# Fitting a nanobody to a DUF4926 domain

How do you cover a patch of greasy side chains when charged ones lie all around it? That is the problem posed by this site on a DUF4926 domain-containing protein from Deinococcus, whose strands and loops mix valines and leucines with aspartates and glutamates.

The target sequence is: MTEWTSYAAGMELLDTVRLNQDLPNKGLRAGAVGVIVEVYTSPDYAYEVEFVNDDGSTNVMLPLRQEQLDPM

The starting binder, a 115-residue nanobody, is: QVQLVESGGGLVQAGGSLRLSCAASGFTFRILQDAWYRQAPGKEREWVAAILVINGRTKYADSVKGRFTISRDNAKNTVYLQMNSLKPEDTAVYYCYVLSKSEYWGQGTQVTVSA

Predicted structure:
């Protein structure tokens, strides 16, 4: 039943986060604000984050590590 | 120009219900998330509930789980907070929050729950 002890996980589903580095291949700059739409725990912690693309064409969604994100 | 218009606050006796609304207009980019926060006098603003637009997943603060329901009407770009079984501790200014390309906050609506 209790599989995951609530040891201080840094970020959770639906948290608002800020990108802390440029990702030019994705059209994103440091400071972009996004939302965690999924949390992965295996093989390592990763966060699926959704951002709004500046060119207005689509949302950008990609897996990021905690060190690439600042909490809001 | 972006606008968030909150409504539905007021005075209610403990055990009562209120429904808050937040109508969003003027957004040129998609809305990713809606949320409600609240701030009681002398306390920090705290998160209450959130909903993801992409898949409708919701999350609630423990203090309101089972009593409050967040929902949205995608056609109207309006988010709701149904508040049931209200307690005096729910007394606060409630703020609408919308995430799009930036964060946007409403002006707040007062909810007062009397014993």
């Amino acid at each position: 039943m209790t599989e995951w002890t609530s040891y201080a996980a840094g970020m959770e589903l639906l948290d608002t986060v800020r990108l802390n580095q440029d990702l030019p291949n994705k059209g994103l700059r440091a400071g972009a604000v996004g939302v965690i739409v999924e949390v992965y725990t295996s093989p390592d912690y990763a966060y699926e984050v959704e951002f709004v693309n500046d060119d207005g064409s689509t949302n950008v969604m990609l897996p990021l590590r905690q060190e690439q994100l600042d909490p809001m | 120009q972006v606008q968030l218009v909150e409504s539905g606050g007021g005075l209610v006796q403990a055990g009562g219900s209120l429904r808050l609304s937040c109508a969003a207009s003027g957004f040129t980019f998609r809305i990713l998330q809606d949320a409600w926060y609240r701030q009681a006098p002398g306390k920090e603003r705290e998160w209450v509930a959130a909903i993801l637009v992409i898949n409708g997943r919701t999350k609630y603060a423990d203090s309101v789980k089972g009593r409050f329901t967040i929902s949205r009407d995608n056609a109207k770009n309006t988010v709701y907070l149904q508040m049931n079984s209200l307690k005096p501790e729910d007394t606060a200014v409630y703020y609408c929050y919308v995430l799009s390309k930036s964060e946007y906050w409403g002006q707040g609506t007062q909810v007062t729950v009397s014993a």

Every structure and binding outcome here is computed, and none is measured. Numbering runs sequentially along each chain rather than following an antibody scheme. Each candidate makes substitutions in the current lead, the best binder so far.

## 1. Q33L

Does Q33L improve binding to the target? Yes, a gain is predicted, and this candidate becomes the current lead.

In CDR1, the binder's glutamine hydrogen-bonds to target T16 and the backbone of L14. Leucine gives up those bonds but still rests against target L14 and V35. A nonpolar side chain apparently suits these neighbours well enough to repay the loss.

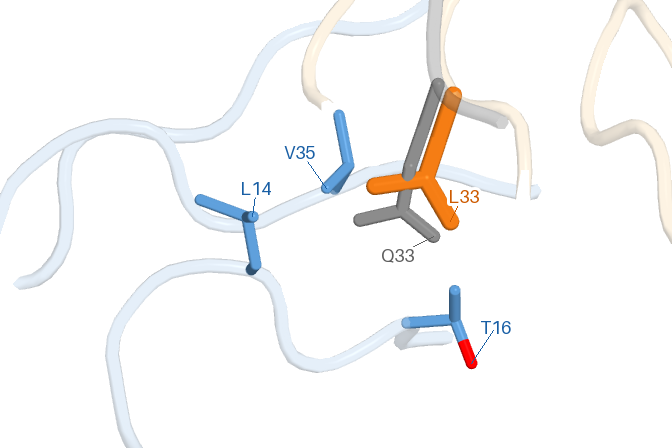
Q33L is shown with the old side chain in gray, the new one in orange, and target L14, T16 and V35 in blue. The close-ups each come from a single predicted structure, whose polar contacts are dashed; the text follows the consensus of the predictions, so the two can differ.

## 2. L32Y+I51K

Is L32Y+I51K an upgrade over the current lead? No, it is predicted to be a steep downgrade.

Binder L32 in CDR1 nestles among target V35, E50, F51 and V52, while binder I51 in CDR2 only grazes target L14. The candidate has no reliable docked structure. Tyrosine may be too bulky here, though the lysine could also be responsible.

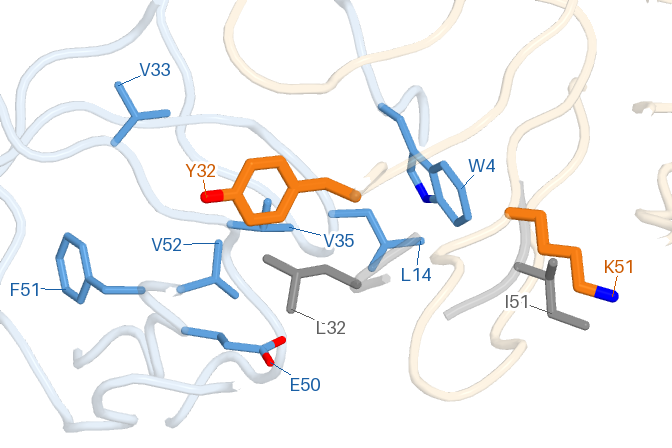
L32Y+I51K appears with target residues including L14, V35, E50, F51 and V52.

## 3. L33E+K101R

Is L33E+K101R worth making? Probably not, as binding is predicted to fall sharply.

In the current lead, binder L33 covers target L14 and V35, and K101 in CDR3 hydrogen-bonds to the backbone of target D54. The new complex cannot be modelled with confidence. Burying a carboxylate against hydrocarbon is a plausible cause, although the arginine's effect is not separated out.

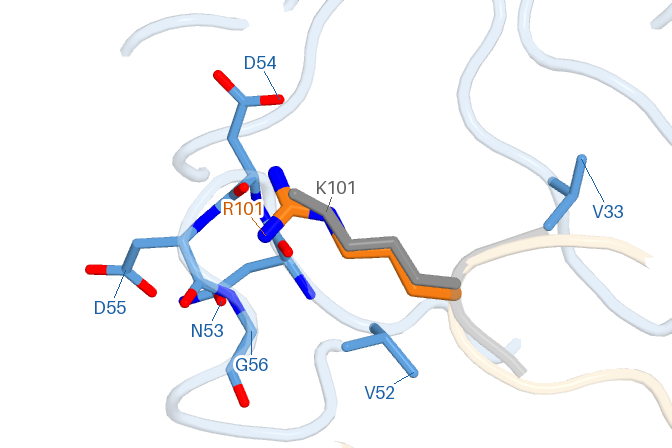
K101R is laid onto the earlier design's pose near target V52, D54 and G56.

## 4. F29S+L99A

Would F29S+L99A strengthen the binder's grip? Yes, the modelled grip tightens, and both substitutions are kept.

Serine in CDR1 retains phenylalanine's contact with target G56 but lets go of V52. Alanine in CDR3 only brushes target T16 and V33, which leucine pressed against. Meanwhile, binder R30 and K101 settle onto target V52, so trimming these side chains may let others fit better.

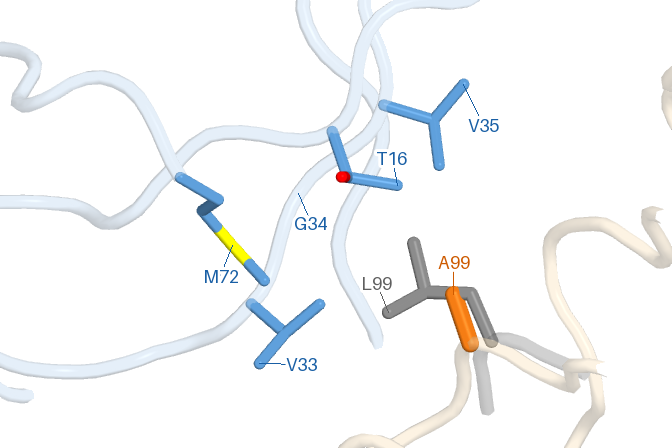
L99A is shown beside target T16, V33, G34, V35 and M72.

## 5. L33F+L52Y

What would you expect from L33F+L52Y? Expect much weaker binding.

At binder position 33, phenylalanine keeps target V35 but trades L14 for T16. The CDR2 tyrosine hydrogen-bonds to the backbone of target L14 and moves from V37 to V35. Binder R57 and K59 lose their salt bridges to target E38 and E12, suggesting that the larger rings pry this edge of the interface apart.

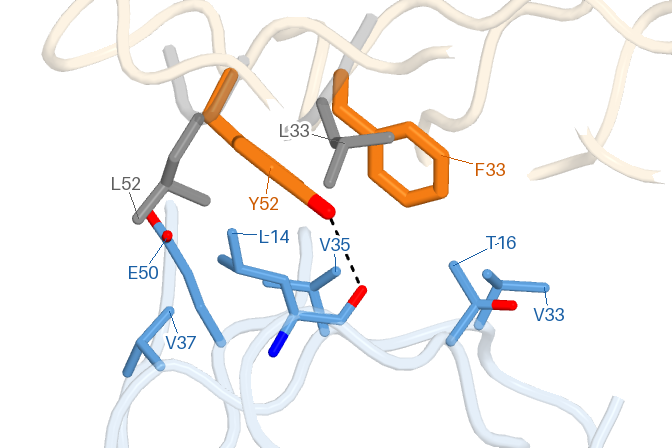
L33F+L52Y appears with target residues including L14, T16, V35 and V37.

## 6. S29D+L32R+S100R

Does S29D+L32R+S100R improve binding? No, predicted binding is far worse.

Charges replace binder S29, which touches target G56, binder L32, which lies against target V35 and V52, and binder S100, which skims target V33 and V52. No dependable pose emerges. Losing that leucine is a reasonable suspect, but any of the three changes could contribute.

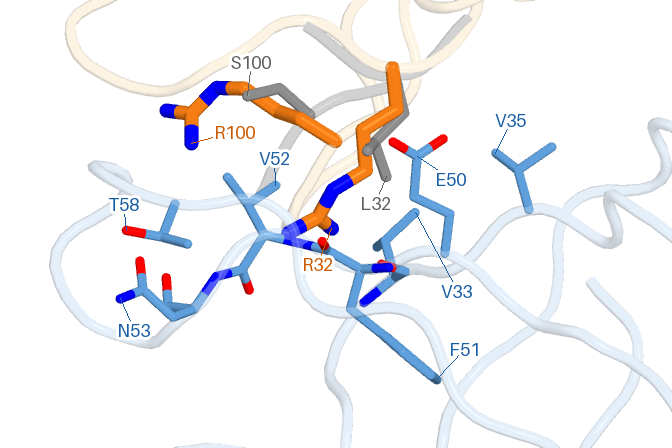
L32R+S100R is laid onto the earlier design's pose near target V33, V35, E50 and V52.

## 7. L33F+Y97T

Is L33F+Y97T a step up from the current lead? No, it is a large predicted step down.

Binder L33 sits on target L14 and V35, and Y97 in CDR3 leans on target T16. The candidate's placement is too uncertain to read new contacts. Phenylalanine may crowd its spot, while threonine may be too short to stand in for tyrosine.

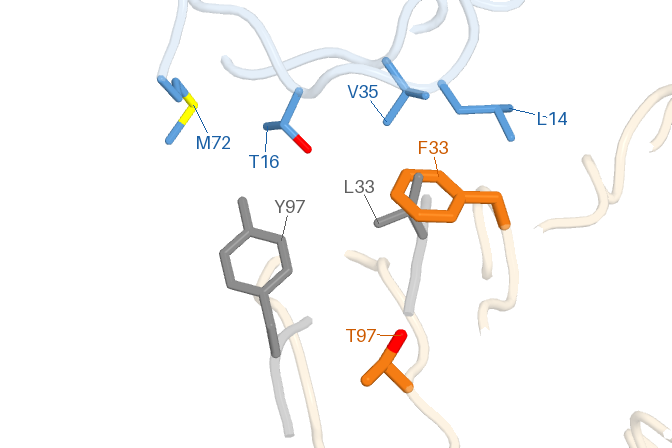
L33F+Y97T is shown with target L14, T16, V35 and M72.

## 8. D34M+I54R

Is D34M+I54R worthwhile? Probably, yes. A gain in binding is predicted, and the pair is carried forward.

In CDR2, isoleucine lies against target E50 without answering its charge. Arginine forms a salt bridge with it and also reaches target M61. That offers a natural explanation, although binder position 34, which has no consistent target contact before or after, could help indirectly.

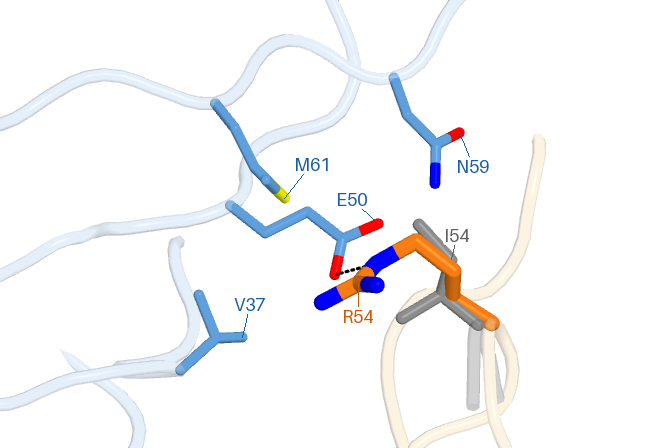
I54R appears beside target V37, E50, N59 and M61.

## 9. S29K+L52S

Would S29K+L52S tighten the binder's hold? No, the hold is predicted to weaken.

Lysine keeps the contact with target G56 and adds a hydrogen bond to the backbone of D55. Serine, however, hardly reaches target L14, whereas leucine covered both L14 and V37. The lost hydrophobic cover may outweigh the new bond, and binder K101 also slips off target V52 and G56.

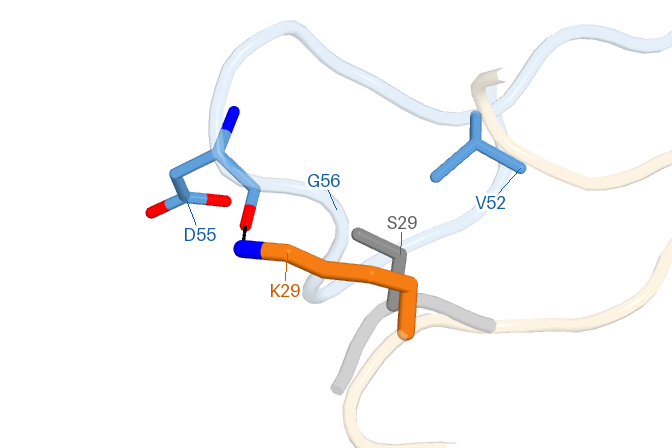
S29K is shown near target V52, D55 and G56.

## 10. R54L+S100Y

What should happen with R54L+S100Y? Expect weaker binding.

Leucine still touches target M61 but cannot pair with E50, while the CDR3 tyrosine makes firmer contact with target V52. Binder R30 takes over the salt bridge, abandoning its hydrogen bonds to the backbone of target G56 and S57. That rearrangement may cost more than the tyrosine adds.

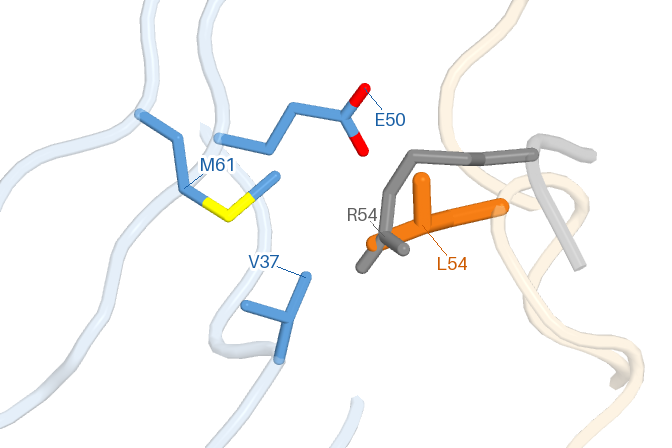
R54L appears with target V37, E50 and M61.

## 11. R30P+V53A+G56D

Does R30P+V53A+G56D improve binding? Yes, according to the prediction, and all three join the current lead.

Proline in CDR1 gives up arginine's hydrogen bonds to the target backbone but stays against V52 and T58 and adds N59. Binder S29 now hydrogen-bonds to the backbone of target G56. Proline may steady the loop, though the two CDR2 substitutions, which make no lasting target contact, may also contribute.

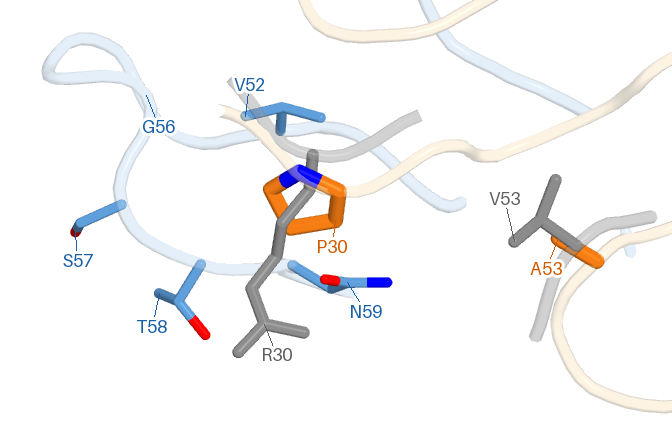
R30P+V53A is shown with target V52, G56, S57, T58 and N59.

## 12. K59N+A99Y

Is K59N+A99Y an upgrade? No, it is a severe downgrade in predicted binding.

K59 in CDR2 pairs with target E12, hydrogen-bonds to the backbone of L13 and lies along L14. Asparagine lacks both its charge and its reach, and tyrosine may not fit where binder A99 faces target T16, V33 and V35. Without a trustworthy pose, both explanations remain open.

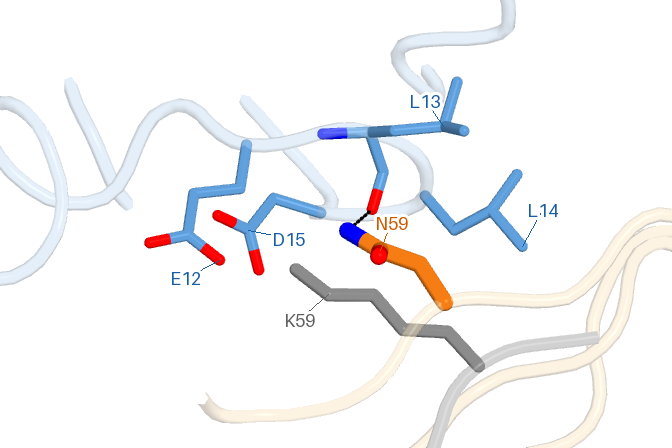
K59N appears beside target E12, L13, L14 and D15.

## 13. L33G+A99M

Would L33G+A99M pay off? Probably not, since a large loss of binding is predicted.

Glycine removes the side chain covering target L14 and V35, and methionine adds bulk where alanine makes only glancing contact. The binder finds no convincing placement, which suggests that bulk at position 99 cannot replace leucine at 33.

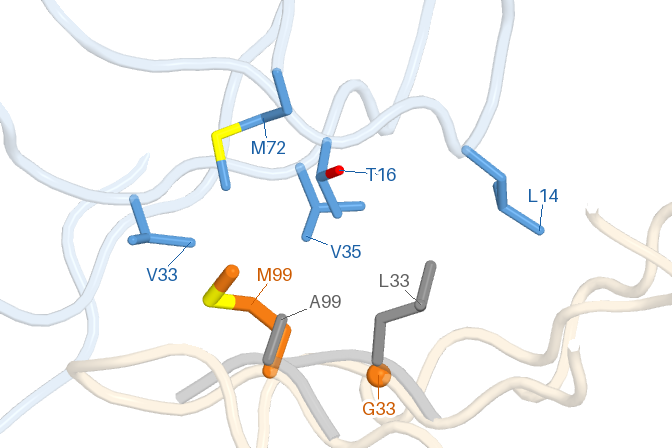
L33G+A99M is laid onto the earlier design's pose near target L14, T16, V33 and V35.

## 14. L33F+I51F+S100T

Would L33F+I51F+S100T strengthen the grip? No, the computed grip is far weaker.

Of these binder residues, only L33 makes solid contact, with target L14 and V35, and the new pose is too doubtful to interpret. Every candidate carrying L33F fares badly, which points toward a poor fit for the ring, although it is never tried alone.

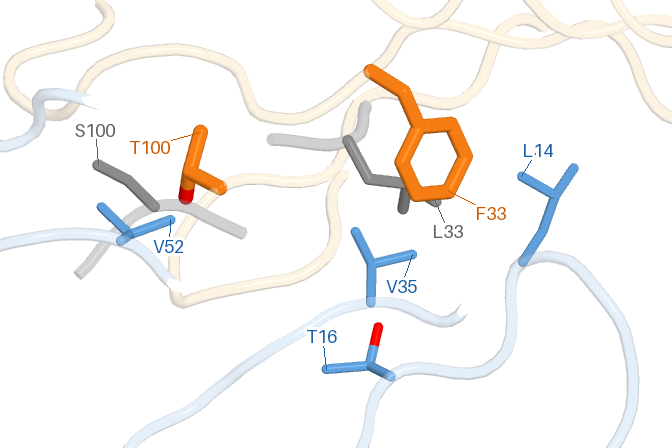
L33F+S100T is shown with target L14, T16, V35 and V52.

## 15. S29T+L52M

What would you expect of S29T+L52M? Binding is predicted to be weaker.

Methionine touches target L14 and V37 just as leucine does. Threonine stays against target G56 but loses serine's hydrogen bond to its backbone. That bond, or methionine's greater flexibility, could matter, but the contacts do not settle it.

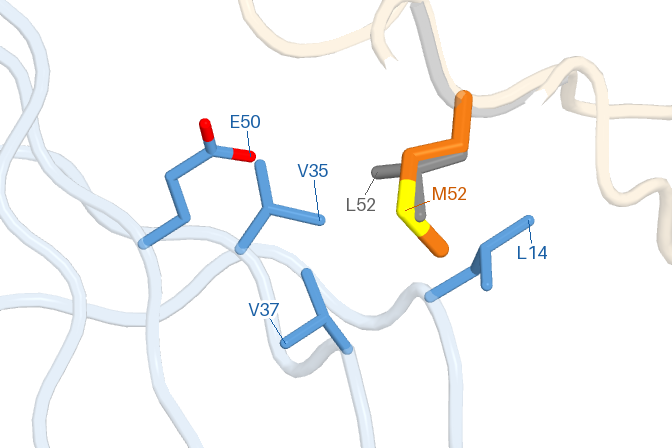
L52M appears with target L14, V35, V37 and E50.

## 16. S102G+E103Q

Does S102G+E103Q improve binding? No, it makes predicted binding much worse.

E103 in CDR3 forms a salt bridge with target R18 and touches V33 and M72. Glutamine instead hydrogen-bonds to target T16, while binder position 102 remains peripheral. The whole binder shifts, and its S29 leaves target G56. The lost charge, a looser glycine-containing loop, or both may be responsible.

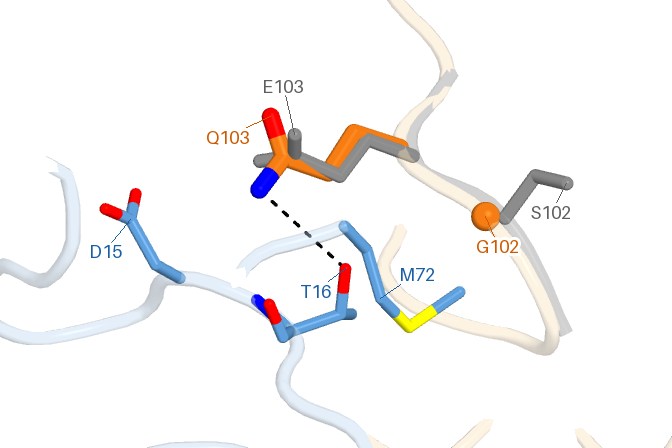
S102G+E103Q is shown near target D15, T16 and M72, with the old binder laid onto the new pose.

## What this target asks of a binder

The best design is candidate 11, which carries F29S+R30P+Q33L+D34M+V53A+I54R+G56D+L99A. Its interface is modelled with confidence, and its predicted binding is far better than the starting nanobody's.

Its sequence is: QVQLVESGGGLVQAGGSLRLSCAASGFTSPILLMAWYRQAPGKEREWVAAILARNDRTKYADSVKGRFTISRDNAKNTVYLQMNSLKPEDTAVYYCYVASKSEYWGQGTQVTVSA

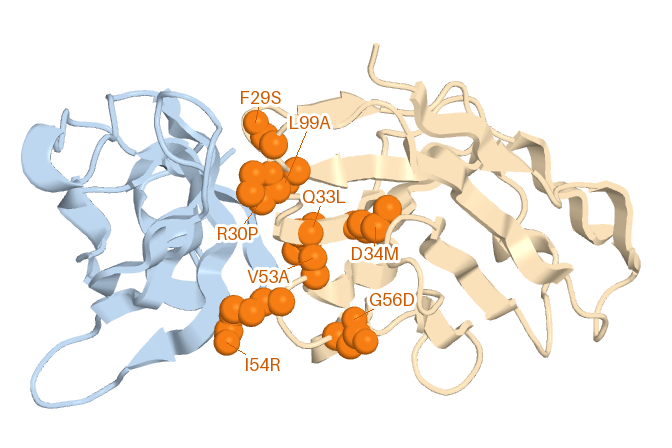
The whole final complex shows the target in pale blue and the binder in pale orange, with side chains that differ from the start as orange spheres.

The predictions favor a hydrophobic centre of binder leucines at 32, 33 and 52, covering target L14, V35, V37 and V52. Only Q33L is tested alone, so the other preferences are inferred from combinations. Beside that centre, they favor compact binder residues: serine at 29, proline at 30 and alanine at 99. Binder Y97 and K101 add contacts with target T16 and the D54 loop.

Around the edge, they favor complementary charges, with binder R57, K59 and E103 meeting target E38, E12 and R18, respectively. Arginine also seems preferred at binder position 54, although in the final model it touches target M61 without its earlier salt bridge to E50.

The changes to avoid, on this evidence, are putting rings, charges or tiny residues in place of the central leucines, restoring bulk at 99, and neutralizing the binder's charges at 54, 59 or 103.